User: The target is a DUF2087 domain-containing protein from Lactobacillales.

Target sequence: MDITGSFKDSRLQVILRKQKAKEALFEALIDRFEFGRDYSEKEVNEVLAAVYNDYAILRRYLVDTGRLGRDPYGQHYWRAEKKD

Starting nanobody: QVQLQESGGGLVQAGGSLRLSCAASGNTDNIRFMGWYRQAPGKEREFVAGISRRGRTSYADSVKGRFTISRDNAKNTVYLQMNSLKPEDTAVYYCAVAIERYGGGVYTYYYWGQGTQVTVSS

The predicted pose of the binder on its target:
């Protein structure tokens, strides 16, 4: 929640250069997704676009960090359930 | 490891039907997605149909209304019913699954079948 002011403005790029701020951002972003729900790529983009105009970079990071899972071609997305 | 066994391919005349099956075995806990992809000679592999763990389906525009994906979760098996087949459907069809694993983080692993040939003659 301490990164709420980072959403919705151009300062997001500066914050994303700092690794610790990036982790906090992605933890806040993934909480916008429901467990157990299947999303199309368009639906994922809609959730993320509420936060930042360049939602494709956010989606890529969420997938690359394992917070979102998807099929090989991005037709289905889901929130990853939990860590060990 | 996970093994995928595809079946149901073959030669069929245009307008005909085939039903593909793909059974997953081995360490199949946490399958989140099962789907079908295809690759025709000289073309890139493309998505055909997919089904999520909760049963949400999606289809490529070129197959909507003709193909139906379904699954039997007890058997970890996905099916593709292909009706009104056209010569353009000729391809090698691949099954894929996405599996969620845990250990030092959360990882999605993909497993692919070896493919089954579907040939639709005019």
């Amino acid at each position: 929640m301490d990164i709420t002011g980072s959403f919705k403005d151009s300062r997001l790029q500066v914050i994303l250069r700092k690794q610790k701020a990036k982790e906090a951002l992605f933890e806040a972003l993934i909480d916008r997704f429901e467990f157990g729900r299947d999303y199309s790529e368009k639906e994922v983009n809609e959730v993320l676009a509420a936060v930042y105009n360049d939602y494709a970079i956010l989606r890529r990071y969420l997938v690359d960090t394992g917070r979102l899972g998807r099929d090989p071609y991005g037709q289905h997305y889901w929130r990853a359930e939990k860590k060990d | 490891q996970v093994q995928l066994q595809e079946s149901g391919g073959g030669l069929v005349q245009a307008g005909g039907s085939l039903r593909l099956s793909c059974a997953a075995s081995g360490n199949t806990d946490n399958i989140r997605f099962m789907g079908w992809y295809r690759q025709a000679p000289g073309k890139e592999r493309e998505f055909v149909a997919g089904i999520s763990r909760r049963g949400r389906t999606s289809y490529a525009d070129s197959v909507k209304g003709r193909f139906t994906i379904s699954r039997d979760n007890a058997k970890n098996t996905v099916y593709l019913q292909m009706n009104s087949l056209k010569p353009e459907d000729t391809a090698v069809y691949y099954c894929a699954v996405a599996i969620e694993r845990y250990g030092g983080g959360v990882y999605t692993y993909y497993y692919w079948g070896q493919g089954t040939q579907v040939t639709v003659s005019s």

Advisor: Every binding outcome here is computed from the interface of a predicted structure, so neither structures nor outcomes are measured.

User: What does R32G + Y102I + G103K do to the nanobody?

Advisor: It is predicted to bind far more weakly. In the starting design, CDR1 residue R32 rests against target W78 and CDR3 residue Y102 against target K82, while G103 has no steady partner. Glycine removes the side chain at 32, and isoleucine removes the ring at 102. Lost packing may be the cause, but the variant cannot be placed reliably, so its contacts are unknown.

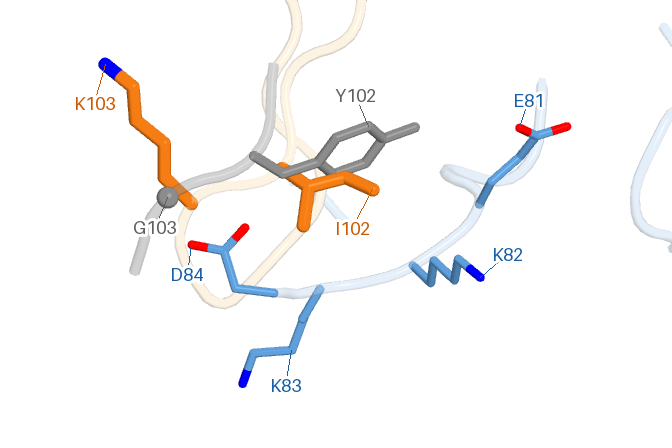
Y102I and G103K are overlaid on the earlier pose near target E81, K82, K83 and D84, with old side chains gray, new ones orange and target residues blue. Dashes in these pictures mark polar contacts in a single prediction; the text follows the consensus of the predictions, so the two can differ.

User: What about Y102F + Y110F?

Advisor: Computed binding drops sharply. Y110 in CDR3 lies along target R70, D71 and P72 and hydrogen-bonds to the R70 backbone. Both mutations keep the ring and remove only a hydroxyl, which suggests that a polar group matters at one or both sites. No dependable complex emerges to confirm this.

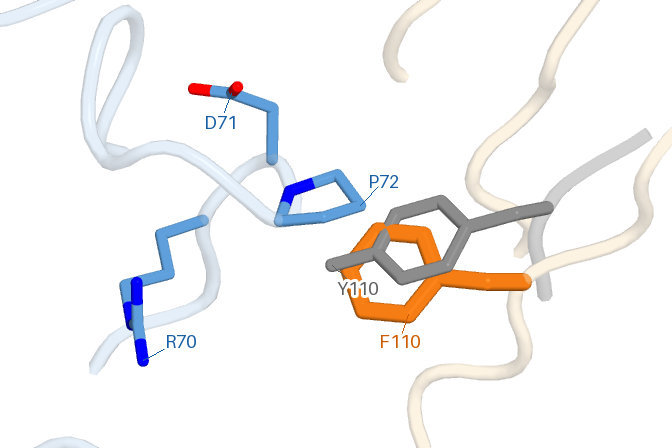
Y110F is shown beside target R70, D71 and P72.

User: How does F33K + T57L fare?

Advisor: Predicted affinity is far lower. F33 in CDR1 sits against target D71, H76 and W78, whereas T57 in CDR2 only grazes H76. A flexible, charged lysine may be a poor substitute for a ring among those aromatic neighbours, though the variant's placement is uncertain and T57L could contribute.

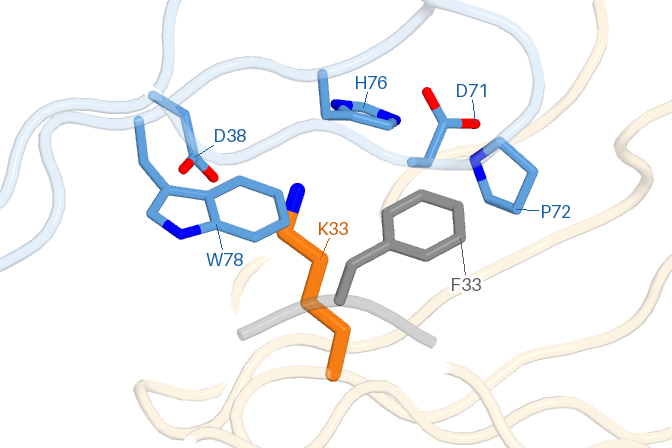
F33K appears with target D38, D71, P72, H76 and W78.

User: And I51L + Y102W + Y110W?

Advisor: This variant is predicted to bind much more weakly, with no clear docking position. Binder I51 only brushes target H76, so the tyrosines seem likelier sources of the loss. Tryptophan is bulkier and places its hydrogen-bond donor differently, which at 110 might spoil the bond to the target's R70 backbone.

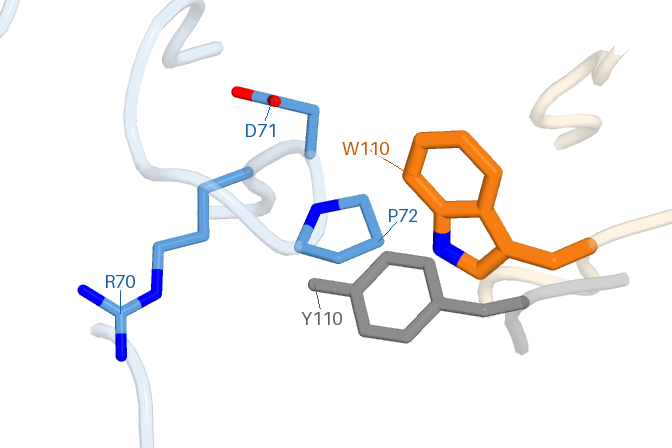
Y110W is drawn next to target R70, D71 and P72.

User: What happens with F33T + R53K + R56E?

Advisor: Computed binding goes down. In CDR2, R53 forms a salt bridge with target E81, which K53 fails to keep despite its charge. Binder R56 bridges to target E43 and bonds to the D38 backbone; E56 loses both links and puts a negative charge beside D38. These losses plausibly explain the decline.

T33 keeps the partners of F33, but binder Y37 loses its bond to target D71, and binder A98 leaves target W78. Gains elsewhere, including a hydrogen bond from binder S52 to target D38, do not make up the difference.

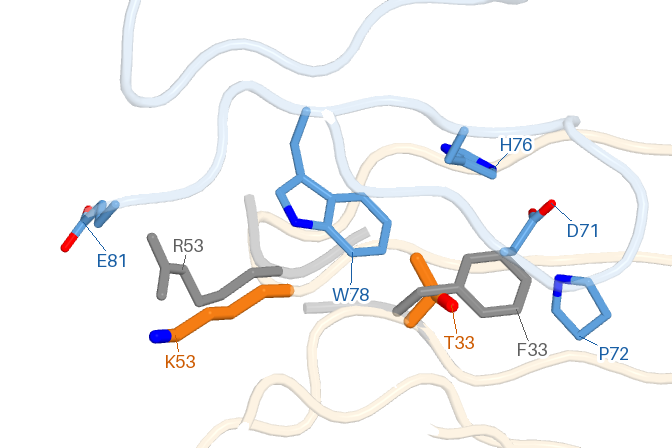
F33T and R53K are shown with target D71, P72, H76, W78 and E81.

User: What does F33L + S52E + R54K give?

Advisor: Much lower predicted affinity, and an unresolved binding geometry. In CDR2, S52 touches target D38 and R54 bonds to the backbone of target G36. Glutamate at 52 would probably repel D38, although its effect cannot be separated from the other mutations.

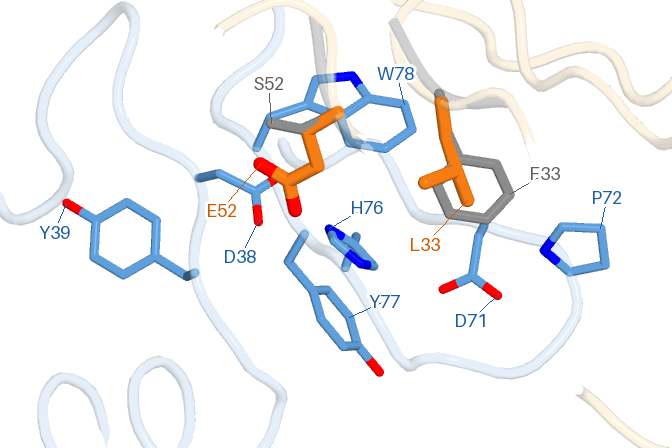
S52E and F33L are overlaid on the earlier pose with target D38, Y39, D71, P72, H76, Y77 and W78.

User: How about F33W + G105D?

Advisor: Computed binding falls steeply, and the new contacts cannot be established. Tryptophan may crowd the space F33 fills beside target H76 and W78. Binder G105 has no lasting target contact, but replacing a glycine could restrict the shapes CDR3 can adopt.

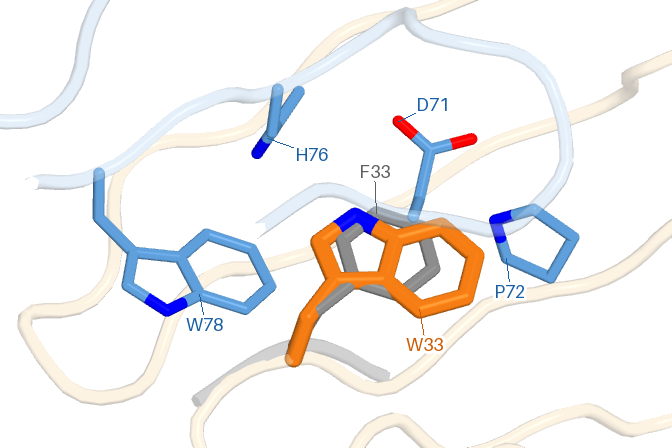
F33W appears among target D71, P72, H76 and W78.

User: What comes of S52H + T57A?

Advisor: The nanobody is predicted to bind far more weakly and finds no convincing orientation. With T57 only skimming target H76, suspicion falls on fitting a histidine ring where the small S52 meets target D38.

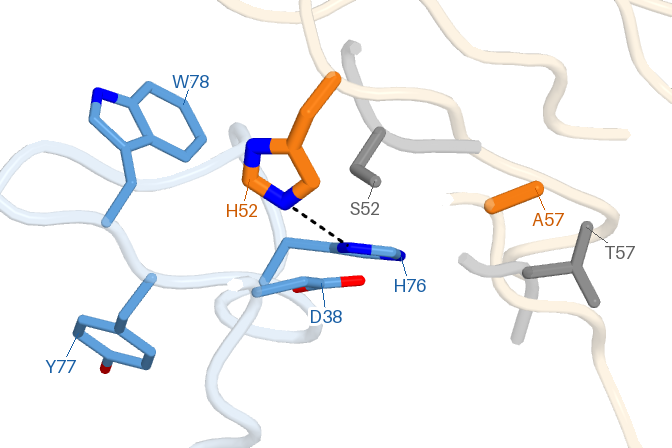
S52H and T57A are drawn with target D38, H76, Y77 and W78.

User: And F33Y + S52K + V106Y?

Advisor: Predicted affinity is much lower, with no trustworthy structure to inspect. Lysine might seem suited to target D38, yet acidic, aromatic and basic replacements of S52 have now all accompanied large losses, hinting at limited room. Tyrosine may also be too large where V106 in CDR3 meets target A80.

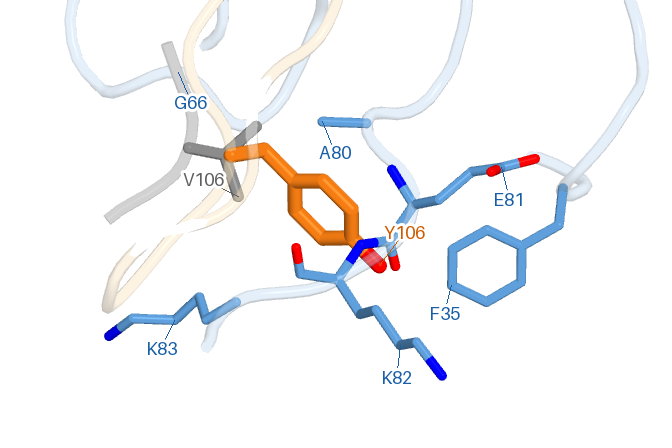
V106Y is overlaid on the earlier pose near target F35, G66, A80, E81, K82 and K83.

User: What is the result of R32L + R54S?

Advisor: Computed binding goes far down. The original arginines touch target W78 and G36 respectively, and shorter side chains may not reach. They also remove positive charge near an acidic stretch of the target. Both ideas are tentative because the complex is poorly defined.

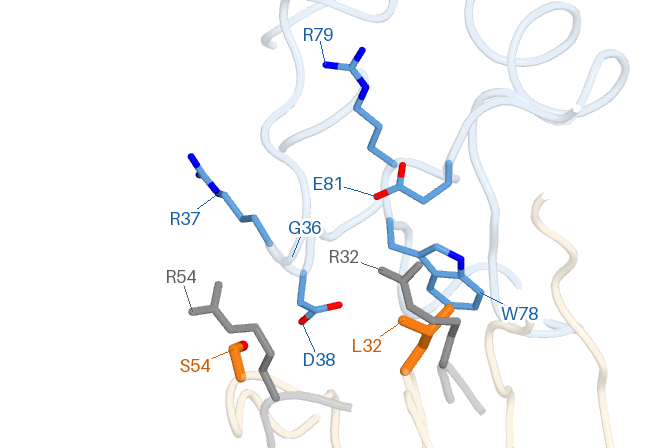
R32L and R54S are shown with target G36, R37, D38, W78, R79 and E81.

User: How does R32H + T57F + Y102H compare?

Advisor: It is predicted to bind much more weakly, so the starting sequence is still the working design. Histidine may reproduce neither the contact of R32 with target W78 nor that of Y102 with target K82, and F57 adds bulk at the interface edge. Without a reliable arrangement, the cause stays open.

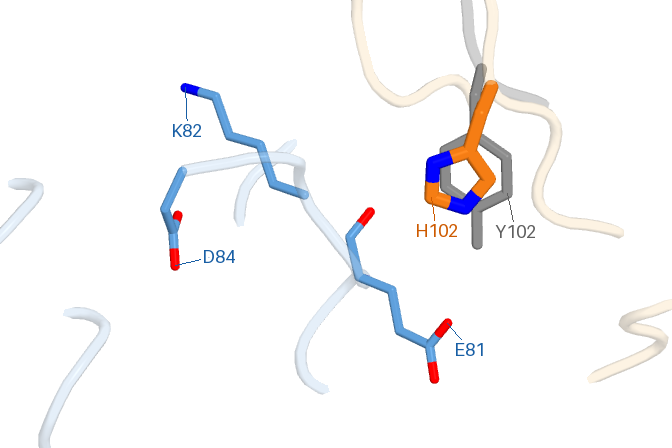
Y102H appears beside target E81, K82 and D84.

User: What about F33Y + E100Q + Y110H?

Advisor: Predicted affinity is about the same, and the mutations are not kept. Y33 retains the partners of F33. In CDR3, Q100 removes the like-charge pairing of E100 with target E81 and keeps the bond to its backbone, but loses a hydrogen bond to target W78. H110 preserves the bond to the target's R70 backbone.

Elsewhere, binder Y102 gains a bond to the E81 backbone, while target Y73 gains contact with binder W112 and loses its bond to binder R45. The gains and losses may cancel.

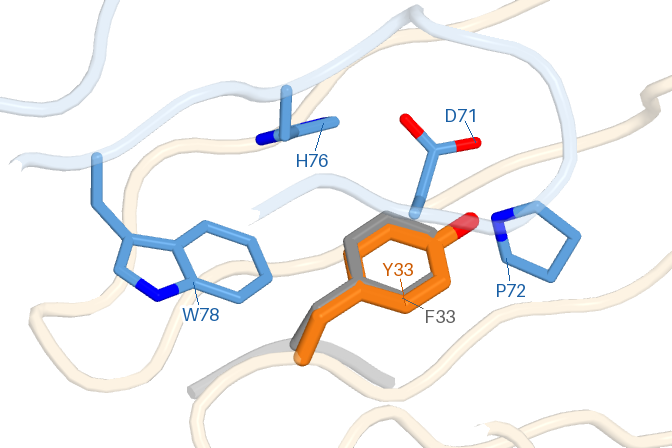
F33Y is drawn with target D71, P72, H76 and W78.

User: What does R54N + G55R + G103R do?

Advisor: Computed binding goes up, and this becomes the working design. N54 keeps the hydrogen bond to the target's G36 backbone while giving up arginine's packing there. Neither R55 nor R103 touches the target steadily, so the contacts do not explain the gain.

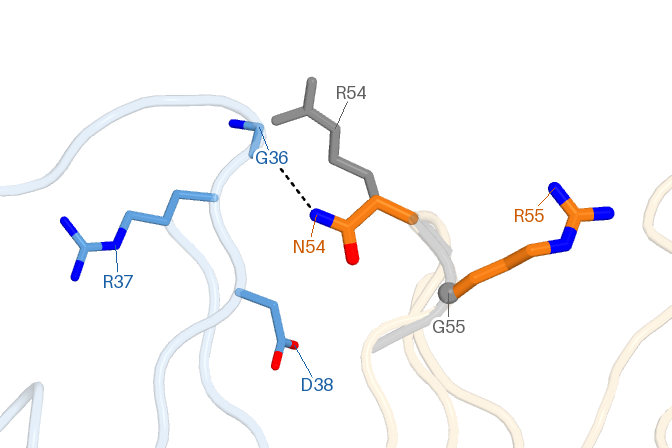
R54N and G55R are shown near target G36, R37 and D38.

User: On that background, how does F33Y + R53S fare?

Advisor: Predicted affinity is lower. Y33 still meets target D71, H76 and W78, but S53 loses the salt bridge to target E81. Binder E100 is no longer close to that acid's charge, which apparently does not compensate. Both trials that replace R53 lose the bridge and fare worse, suggesting that it matters, though both also alter F33.

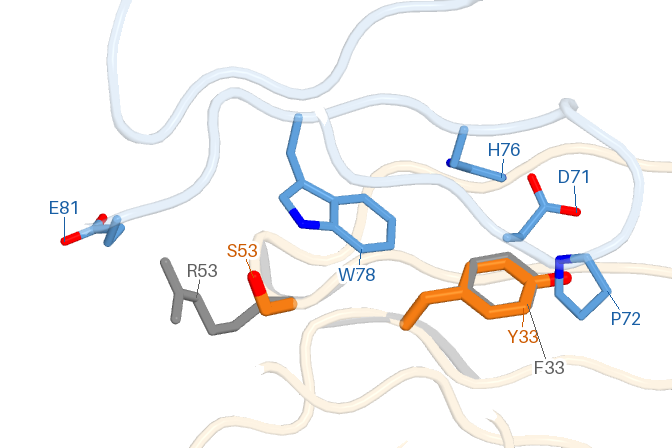
F33Y and R53S appear with target D71, P72, H76, W78 and E81.

User: And F33Y + E100Q?

Advisor: Computed binding is essentially unchanged, so the working design stays. Q100 again sheds both the repulsion with target E81 and the bond to target W78. Y33 adds contact with target P72, and binder Y102 engages target E81 and K82, but framework Y37 loses its bond to target D71. This looks like an even exchange.

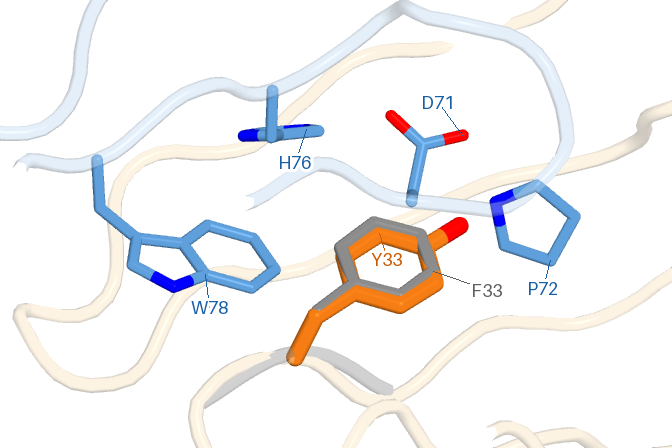
F33Y is shown among target D71, P72, H76 and W78.

User: What happens with R55G + Y110H?

Advisor: The variant is predicted to bind more tightly and becomes the working design. Position 55 returns to glycine, still without a steady partner. H110 gives up tyrosine's packing against target R70 but keeps the backbone bond and the contacts with D71 and P72. Binder V106 now reaches target G66, and binder W112 reaches target Y73.

A smaller polar ring may let its neighbours settle closer. However, Y110H also appeared in a trial with no net change, and removing R55 may contribute.

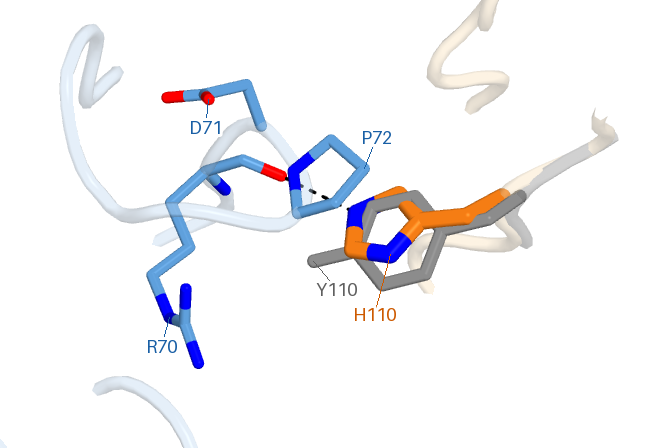
Y110H is drawn beside target R70, D71 and P72.

User: How about R56K + S58H?

Advisor: Predicted affinity is far lower, and neither mutation is kept. In the working design, R56 forms salt bridges with target D38 and E43 and bonds to the D38 backbone. K56 makes only glancing contact with target D38 and H76, and binder V106 loses target G66. H58 keeps serine's hydrogen bond and packing with H76, so the likelier cause is losing arginine's broad guanidinium group, which can engage several acceptors at once.

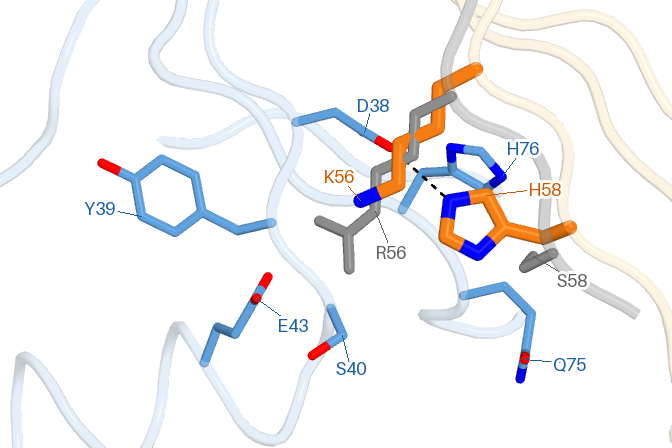
R56K and S58H appear with target D38, Y39, S40, E43, Q75 and H76.

User: Which design is best overall, and what does this target want from a binder?

Advisor: The best design carries R54N + G103R + Y110H and is predicted to bind far more tightly than the start.

Final sequence: QVQLQESGGGLVQAGGSLRLSCAASGNTDNIRFMGWYRQAPGKEREFVAGISRNGRTSYADSVKGRFTISRDNAKNTVYLQMNSLKPEDTAVYYCAVAIERYRGGVYTYHYWGQGTQVTVSS

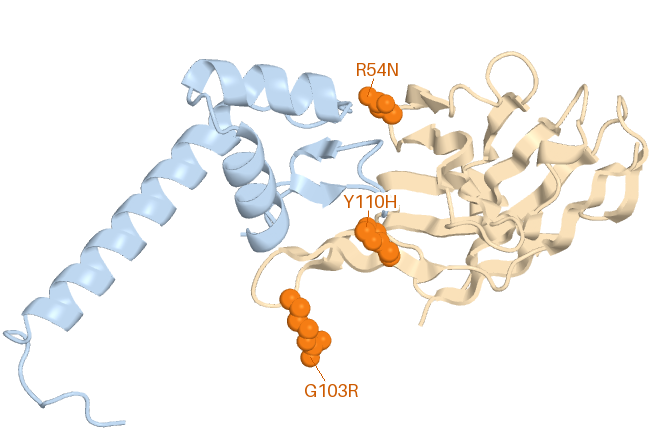
The whole final complex shows the target in pale blue and the binder in pale orange, with side chains that differ from the start as orange spheres.

The predictions favor arginines at binder positions 53 and 56, facing target E81 and the D38 and E43 pair respectively. Lysine preserves the salt bridges at neither site. Nearby, they favor a small serine at 52 and a side chain at 54, such as asparagine, that bonds to the target's G36 backbone.

Against target D71, H76 and W78, phenylalanine fits at binder position 33 and tyrosine appears tolerated, with support from binder R32, S58 and A98. At 110, the predictions favor a polar ring such as histidine that bonds to the target's R70 backbone. Framework Y37, R45, F47 and W112 hold the target loop from D71 to Q75, though no trial varies them. Binder E100, Y102 and V106 cover the region around target A80 and E81, with glutamine apparently acceptable at 100.

The predictions argue against bulk at 52, an acid at 56, phenylalanine or tryptophan at 110, and replacing R32 or Y102. Every trial combines mutations, so each of these preferences remains an inference.